# Substitutions in an antibody Fv against a putative restriction endonuclease domain

The target is a putative restriction endonuclease domain-containing protein from Cyanophyceae.

Target sequence: MPDWTIEILSPGQSYTEVVKNILHCLSHGTQMGWLIDPAEQLVFVYCPNQSTAFYEEMEAKLPVPDFAEAFDLTVKELFAWLKE

Starting Fv, with heavy chain (HC) and light chain (LC) each numbered sequentially: VH: QVQLTESGPGLVAPSQSLSITCTVSGFSLTDYSVHWVRQPPGKGLEWLVVIFTSGFAIYNSALKSRLSISKDNSKSQVFLKMNSLQTDDTAMYYCARFRGKNYWGQGTTLTVSS VL: DIELTQSPATLSVTPGDSVSLSCRASQSVETVLHWYQQKSHESPRLLIKYADQAASGIPSRFSGSGSGTDFTLSINSVETEDFGMYFCQQRDQSPFTFGGGTKLEIK

Predicted structure:
């Protein structure tokens, strides 16, 4: 199981379907899941035994797993990368 | 000019359900999410739920079992439904748009009393 | 959920005094912390966004500071129209929780 799973929502793709995949990973040892919604320019963050969080403010820093703690990325920077 | 306006029943008996409508103008529900926040009399603010442009929603976990949210993009309306009302659900209910500039409706008062 | 603790609960002052209101988060919210003013029978009004940036149209006597877990709203030379409730809100992650508020009242 990956420690960090990242899913990017495609146009027309079901939120429910993608969320089920992330939750499956979390139930099998994954530490964190990101669901990236480019149309909304926001990120949903899933962690075991935690309330689902979402990050939409451009200056908000995205949470990362402990092994990636030096990685410093805002919502704005993420979506700038995705447009490349 | 962006505007949000809440409307609801005002007074509801305990154990009943309520539906509150947020009517928006000056922006499209296909472009912006809408949040609901409530404030009991003389108390602080409690975030309830957001509905995204897609119709996907995230609820405050403490209230999730009793809340549902939906919208009609063509009517520019967002609908909040709450079941199993109790007297401590008495509050001012606001809808708001937070992304970009911050806009709040004037609020609508719900009183839950026999 | 991220809990925001505001202190003091009530602050009694005379117009012309300068005051500071505290908001402490249970975990880091970086700088994604906003301050609202709410006068009686009104909806909240955004004062400060991102800890230290005044919203459009806000008088210069309002300023904010802080990052991480400790935040301060300062009002230099309080005016009579400033009395009311002040709330902090974090929007770093959902649920977008609010502090319990500080009431600023005339002494």
């Amino acid at each position: 199981m990956p420690d960090w799973t990242i899913e990017i929502l495609s146009p027309g793709q079901s939120y429910t379907e993608v969320v089920k995949n992330i939750l499956h990973c979390l139930s099998h040892g994954t530490q964190m899941g990101w669901l990236i919604d480019p149309a909304e320019q926001l990120v949903f963050v899933y962690c075991p035994n935690q309330s689902t969080a979402f990050y939409e403010e451009m200056e908000a820093k995205l949470p990362v797993p402990d092994f990636a703690e030096a990685f410093d990325l805002t919502v704005k920077e993420l979506f700038a990368w995705l447009k490349e | 000019q962006v505007q949000l306006t809440e409307s609801g029943p005002g007074l509801v008996a305990p154990s009943q359900s309520l539906s509150i409508t947020c009517t928006v103008s000056g922006f499209s529900l296909t472009d912006y999410s809408v949040h609901w926040v409530r404030q009991p009399p003389g108390k602080g603010l409690e975030w309830l739920v957001v509905i995204f442009t897609s119709g996907f929603a995230i609820y405050n976990s403490a209230l999730k079992s009793r809340l549902s949210i939906s919208k009609d993009n063509s009517k520019s309306q967002v609908f909040l439904k709450m079941n199993s009302l109790q007297t401590d659900d008495t509050a001012m209910y606001y809808c708001a748009r937070f992304r970009g500039k911050n806009y709040w409706g004037q609020g609508t008062t719900l009183t839950v009393s026999s | 959920d991220i809990e925001l603790t505001q202190s003091p609960a009530t602050l009694s002052v005379t117009p012309g005094d300068s005051v500071s209101l505290s908001c402490r988060a249970s975990q880091s919210v970086e700088t994604v912390l906003h301050w609202y003013q709410q006068k009686s029978h009104e909806s909240p009004r955004l004062l400060i966004k991102y800890a230290d940036q005044a919203a459009s149209g806000i008088p210069s006597r309002f300023s904010g500071s802080g990052s991480g877990t400790d935040f301060t709203l300062s009002i230099n030379s309080v005016e009579t129209e400033d009395f009311g409730m002040y709330f902090c809100q974090q929007r770093d992650q959902s649920p977008f929780t609010f502090g319990g508020g500080t009431k600023l009242e005339i002494k």

All structures and effects on binding described here are computed, not measured, and reflect how a structure prediction model judges the interface.

## HC S54->I / LC D92->A

The mutant HC S54->I / LC D92->A is less likely to bind, by the model, than the starting design, which serves as the first template. In CDR-H2, HC S54 hydrogen bonds through its backbone to target E40, while LC D92 in CDR-L3 only grazes target F54, Y55, A60 and K61. The mutant cannot be placed reliably on the target. Because the substitutions come together, neither can be blamed individually, and the template is unchanged.

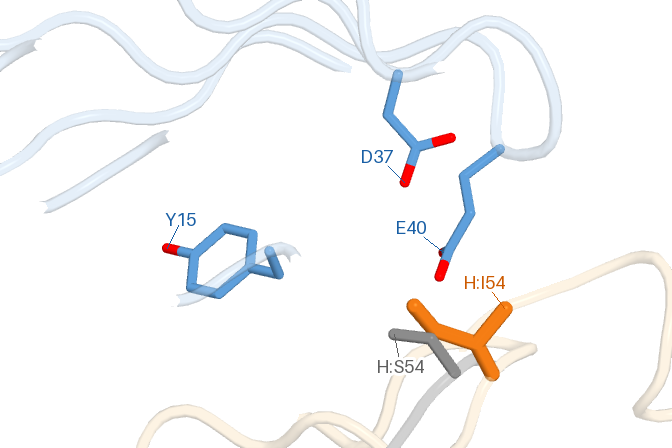
HC S54->I near target Y15, D37 and E40, with the old side chain in gray, the new one in orange and target residues in blue. Throughout, dashed lines are the polar contacts of just the one model drawn; some don't hold up in repeat predictions, and the text doesn't count them.

## HC R99->E

HC R99->E is predicted to be deleterious. The CDR-H3 arginine hydrogen bonds to the backbone of target E40 and Q41, and with glutamate there is no dependable binding mode. Glutamate cannot donate hydrogen bonds to backbone carbonyls, and its charge probably suits this acidic patch poorly.

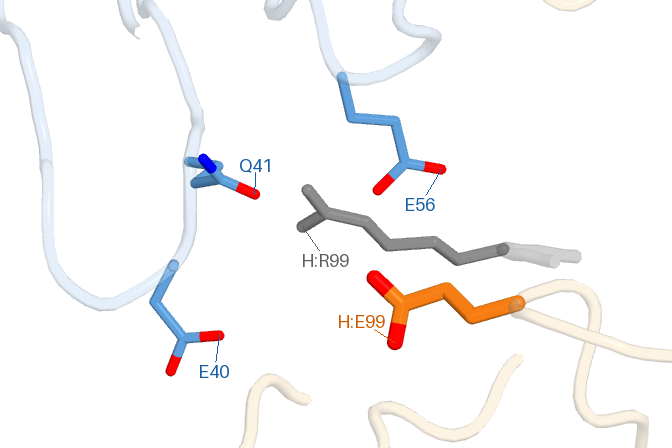
HC R99->E beside target E40, Q41 and E56.

## HC S54->P

By the model, HC S54->P makes binding less likely. The template's backbone hydrogen bond to target E40 gives way to an uncertain complex. Proline lacks an amide hydrogen and restricts the backbone, either of which could disturb the way CDR-H2 meets that glutamate.

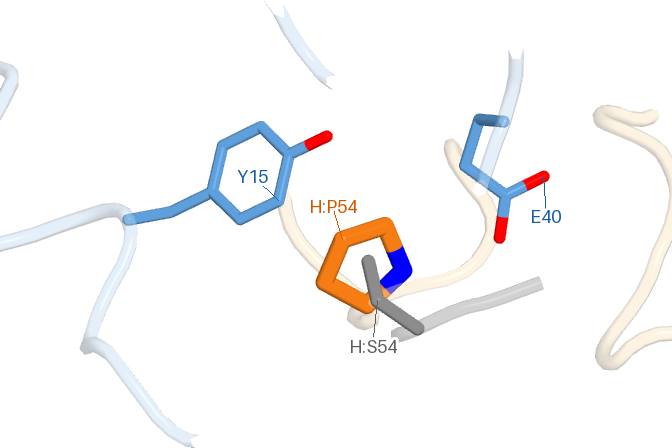
HC S54->P with target Y15 and E40.

## HC F52->L

The substitution HC F52->L is predicted to be neutral and is not kept. The CDR-H2 phenylalanine lies against target E40 and the hydrophobic strand residues L42, F44 and F54, whereas leucine reaches only target L42. The contacts do not explain why this loss of packing is tolerated.

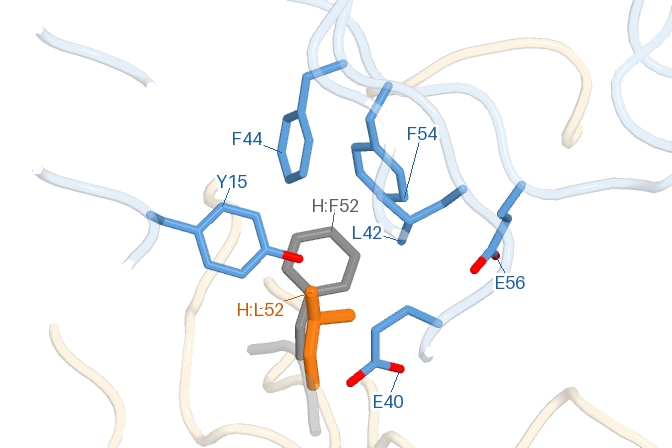
HC F52->L among target E40, L42, F44 and F54.

## HC R99->N

With HC R99->N, the Fv is less likely to bind, by the model. The arginine's hydrogen bonds to the backbone of target E40 and Q41 have no clear replacement, as no convincing complex emerges. Asparagine can donate hydrogen bonds but is short and uncharged, which suggests that reach, positive charge or both matter here.

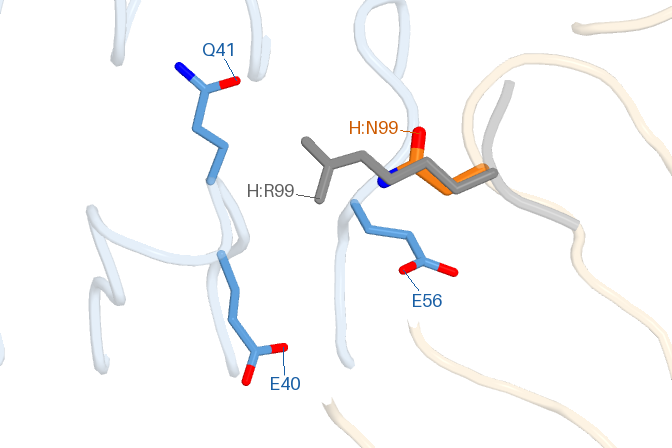
HC R99->N near target E40, Q41 and E56.

## HC F52->M

The predicted effect of HC F52->M is deleterious. Phenylalanine covers target E40, L42, F44 and F54, but the methionine mutant has no well-defined placement. Since leucine is tolerated, losing the aromatic ring is not a sufficient explanation. A flexible, unbranched side chain may support this patch less well.

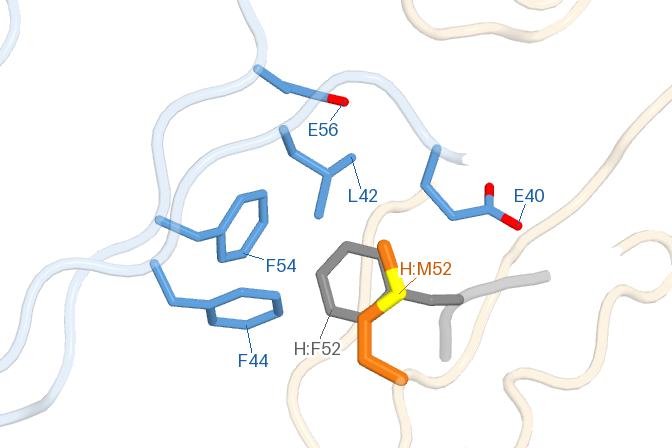
HC F52->M facing target L42, F44 and F54.

## HC T53->G

HC T53->G is predicted to be beneficial, and this mutant becomes the template. Threonine engages target E40 through side-chain packing and hydrogen bonds from both side chain and backbone. Glycine retains only the backbone bond.

Elsewhere, HC S33 gains a hydrogen bond to target E56, while LC Q93 loses its bond to target Y55 and LC S94 its bond to the backbone of target F54. Glycine may let the Fv settle differently, since the local contacts alone do not account for the gain.

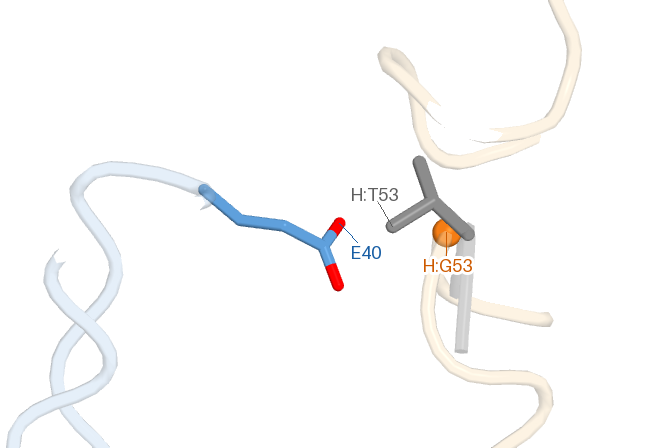
HC T53->G next to target E40.

## HC V50->I

Compared with the new template, HC V50->I is predicted to be strongly deleterious. This CDR-H2 valine rests against target F54, and with isoleucine the model finds no reliable fit. The space beside the ring may be too tight for even an extra methylene group.

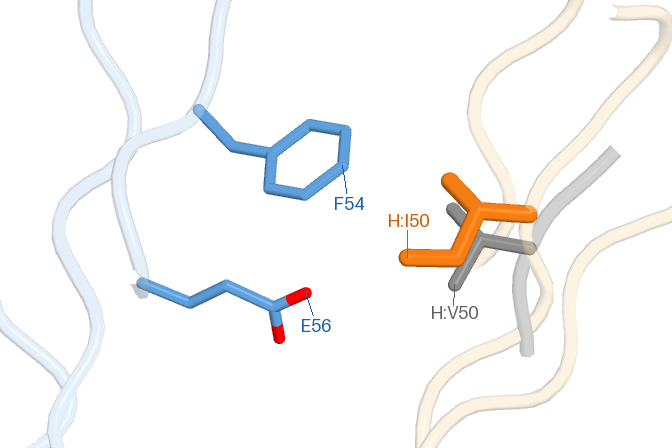
HC V50->I with target F54 and E56.

## HC I58->A

The HC I58->A mutant is about as likely to bind as the template, by the model, so isoleucine stays. Isoleucine touches target F44 and F54, and alanine still touches the latter. A large side chain seems unnecessary at this CDR-H2 position.

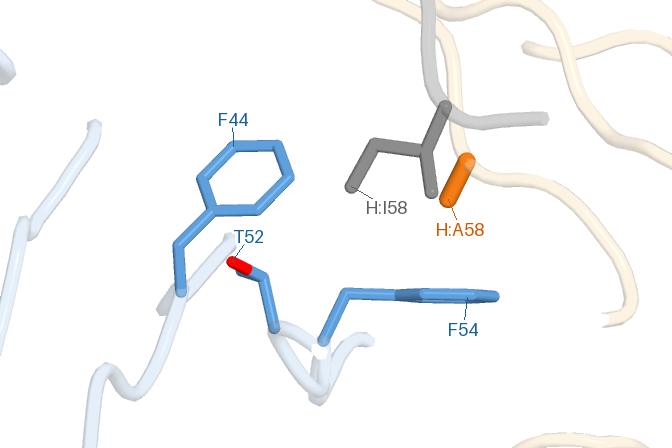
HC I58->A beside target F44, T52 and F54.

## LC D92->A

On its own, LC D92->A is predicted to be beneficial and joins the template. Aspartate makes only glancing contact with target F54, Y55 and K61, and alanine likewise just brushes target A53 and Y55. No substantial new contact explains the gain, although removing a poorly paired charge may lower the cost of shedding water.

This hints that HC S54->I was the problem in the first mutant, but the templates differ, so the comparison is imperfect.

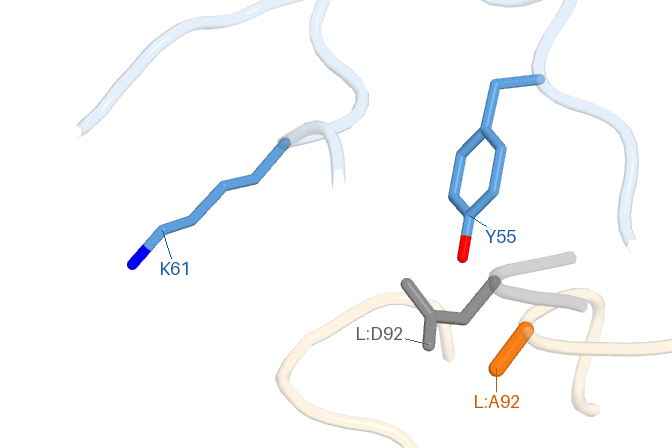
LC D92->A near target Y55 and K61.

## LC Y50->Q

LC Y50->Q comes out neutral in the prediction and is set aside. The CDR-L2 tyrosine hydrogen bonds to target E57 and lies along the target loop at E57, E59 and A60. Glutamine hydrogen bonds to both glutamates but packs only against target E59.

LC F96 also gains contact with target E56, while HC S33 loses its bond to that residue and HC H35 its contact with target F54. These gains and losses appear to cancel.

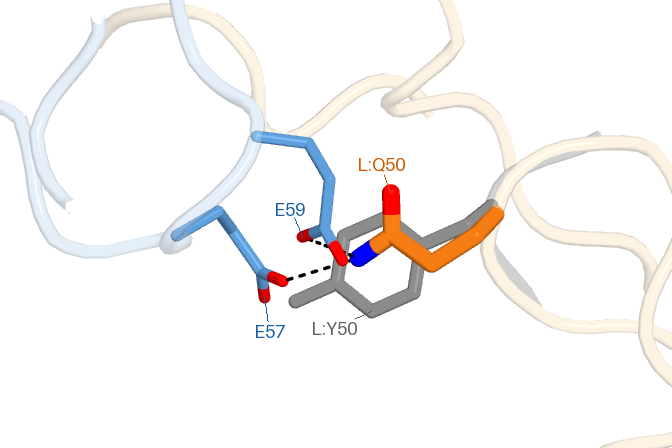
LC Y50->Q with target E57 and E59, the old binder overlaid on the new pose.

## HC F98->N

Binding is less likely with HC F98->N, by the model. Both side chains merely skim target E56 and E57, but the neighbouring HC R99 loses its hydrogen bond to the backbone of target E40. The phenylalanine may therefore act indirectly, holding CDR-H3 in shape.

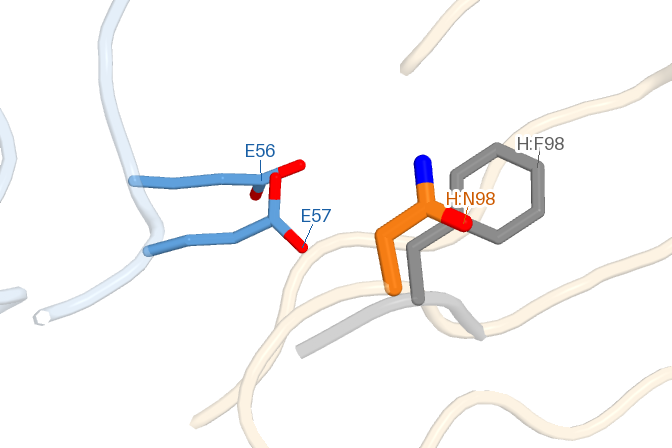
HC F98->N near target E56 and E57.

## HC R99->Y

HC R99->Y leaves the Fv far less likely to bind, by the model. In this template, arginine hydrogen bonds to the backbone of target E40 and leans on target E56, whereas the tyrosine mutant cannot be docked with confidence. Together with the glutamate and asparagine results, this points to a need for a long, flexible, positive side chain.

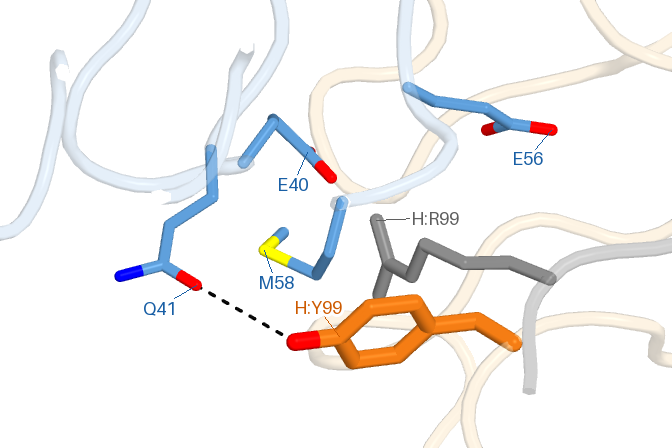
HC R99->Y among target E40, Q41, E56 and M58.

## HC V50->E

The model predicts HC V50->E to be deleterious. Valine's packing against target F54 is lost, and the Fv adopts a different pose in which the glutamate only grazes target A39. A charge is probably unwelcome in this snug hydrophobic site, and the template keeps valine.

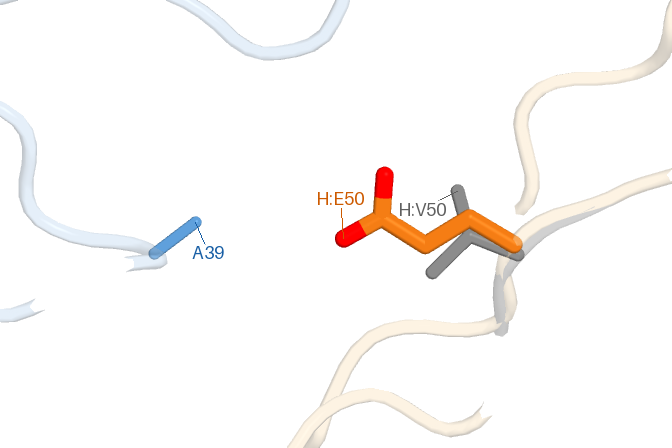
HC V50->E and target A39, with the old binder superimposed on the new pose.

## HC R99->K / LC V32->H

The pair HC R99->K / LC V32->H is predicted to be strongly beneficial, and both substitutions enter the template. Lysine preserves arginine's charge, its hydrogen bond to the backbone of target E40 and its contact with target E56. In CDR-L1, where valine has no consistent contact, histidine packs against target Y55, A60 and K61 and hydrogen bonds to the backbone of that lysine.

CDR-L3 gains contacts too: LC Q93 meets target A53, and LC S94 hydrogen bonds to the backbone of target T52 through both its backbone and its side chain. The histidine's contacts offer a plausible explanation, but neither substitution is tested alone, so the credit belongs to the pair.

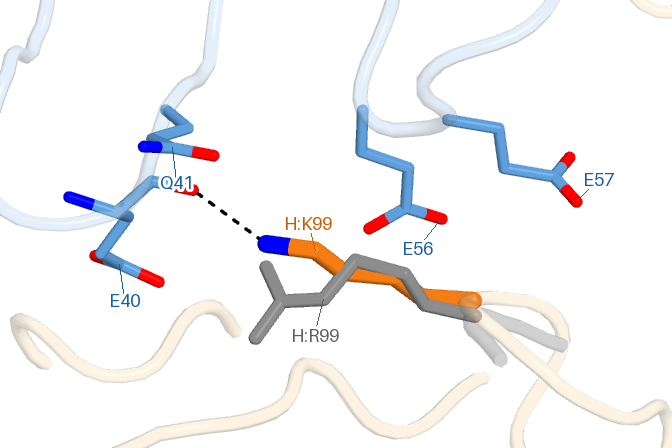
HC R99->K beside target E40, Q41, E56 and E57.

## HC I58->V / LC S94->T

With HC I58->V / LC S94->T, the Fv is more likely to bind, by the model, and becomes the next template. HC V58 touches target T52, where isoleucine touched target F44 and F54. LC T94 keeps serine's hydrogen bonds to target S51 and T52 and, being larger by a methyl group, also reaches target F54.

HC S54 adds a side-chain hydrogen bond to target E40, and LC Q93 trades its contact with target A53 for a hydrogen bond to target S51. The substitutions may complement each other around the target's aromatic ring, though their separate effects are unknown.

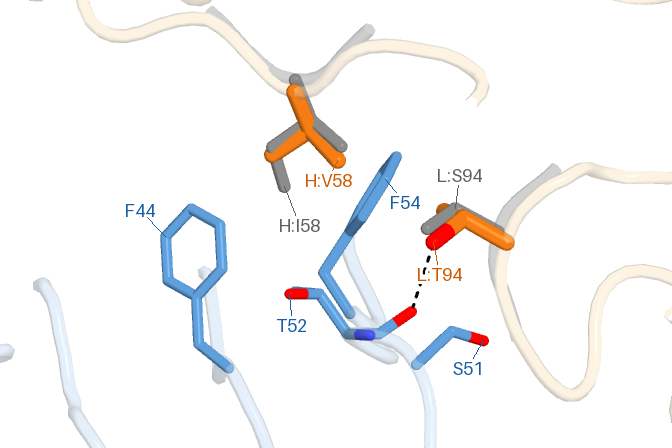
HC I58->V / LC S94->T with target F44, S51, T52 and F54.

## HC F56->G

HC F56->G is predicted to be deleterious. This CDR-H2 phenylalanine sits against target Y15 and F44, while glycine makes no lasting contact. HC K99 also loses its packing against target E57. Leaving the target's aromatic patch uncovered is a likely cause of the decline.

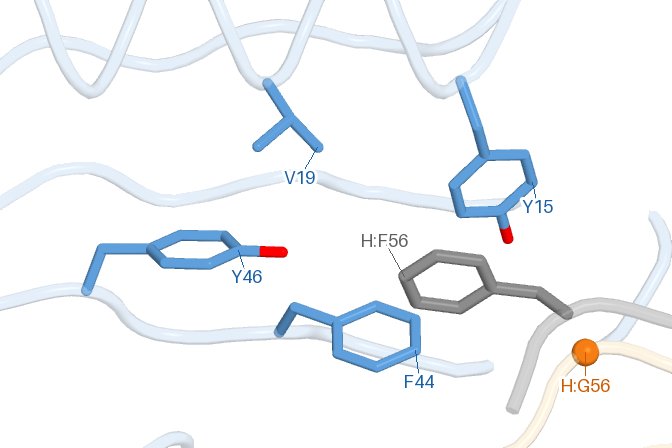
HC F56->G near target Y15, V19, F44 and Y46.

## HC F56->L / LC Y50->F

The prediction for HC F56->L / LC Y50->F is neutral, so the template stands. HC L56 still covers target Y15 and F44. LC F50 retains the packing along target E57, E59 and A60 but lacks tyrosine's hydrogen bond to target E57, a residue that HC K99 again stops packing against. Taken together, the pair suggests that surface coverage matters more than aromaticity at HC 56 or a hydroxyl at LC 50.

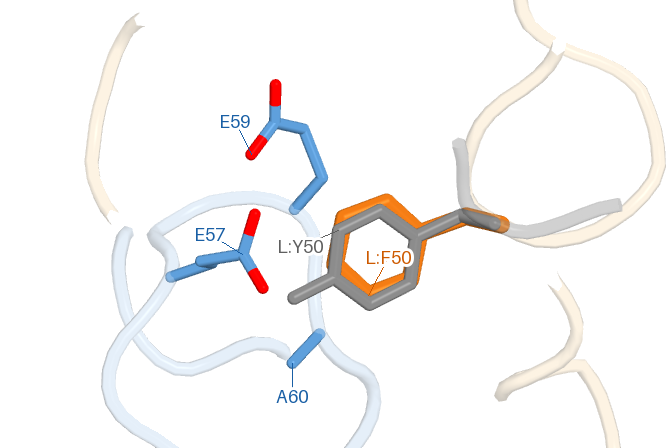
LC Y50->F alongside target E57, E59 and A60.

## The final design

The best design carries HC T53->G / HC I58->V / HC R99->K / LC V32->H / LC D92->A / LC S94->T. By the model, it is far more likely to bind than the starting Fv, and its interface is predicted with confidence.

Final sequence: VH: QVQLTESGPGLVAPSQSLSITCTVSGFSLTDYSVHWVRQPPGKGLEWLVVIFGSGFAVYNSALKSRLSISKDNSKSQVFLKMNSLQTDDTAMYYCARFKGKNYWGQGTTLTVSS VL: DIELTQSPATLSVTPGDSVSLSCRASQSVETHLHWYQQKSHESPRLLIKYADQAASGIPSRFSGSGSGTDFTLSINSVETEDFGMYFCQQRAQTPFTFGGGTKLEIK

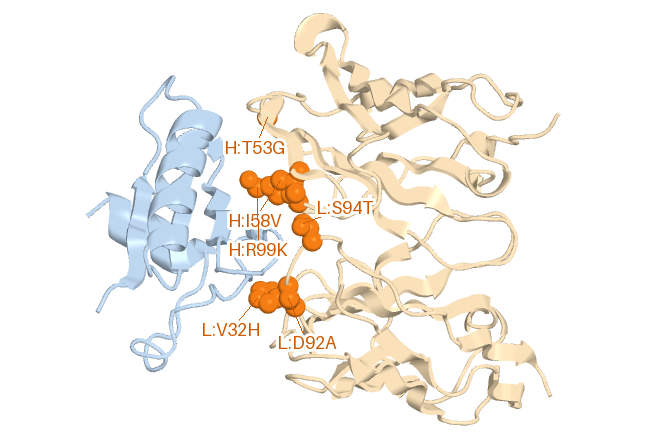
The whole final complex, with the target in pale blue, the binder in pale orange and side chains that differ from the start as orange spheres.

## What this target wants from a binder

The predictions favor hydrophobic cover over target Y15, L42, F44 and F54, supplied mainly by HC V50, HC F52, HC F56 and LC F96. Valine is preferred at HC 50, phenylalanine or leucine suits HC 52, and HC 56 favors a bulky nonpolar side chain. HC 58 tolerates smaller ones.

Around this core, they favor hydrogen bond donors and positive charges facing the target's glutamates. HC G53 and HC S54 engage target E40, whose backbone is reached by a long, positive side chain at HC 99. HC S33 and HC H35 bond to target E56, and LC R91 and LC K49 form salt bridges with target E57 and E59, respectively, while the nearby LC 50 is more permissive. Alanine is favored over aspartate at LC 92. Histidine at LC 32 and threonine at LC 94, each tested only in a pair, combine packing with hydrogen bonds to the target backbone.

The predictions argue against isoleucine or glutamate at HC 50, methionine at HC 52, proline and possibly isoleucine at HC 54, glycine at HC 56, asparagine at HC 98, and giving up the positive charge at HC 99.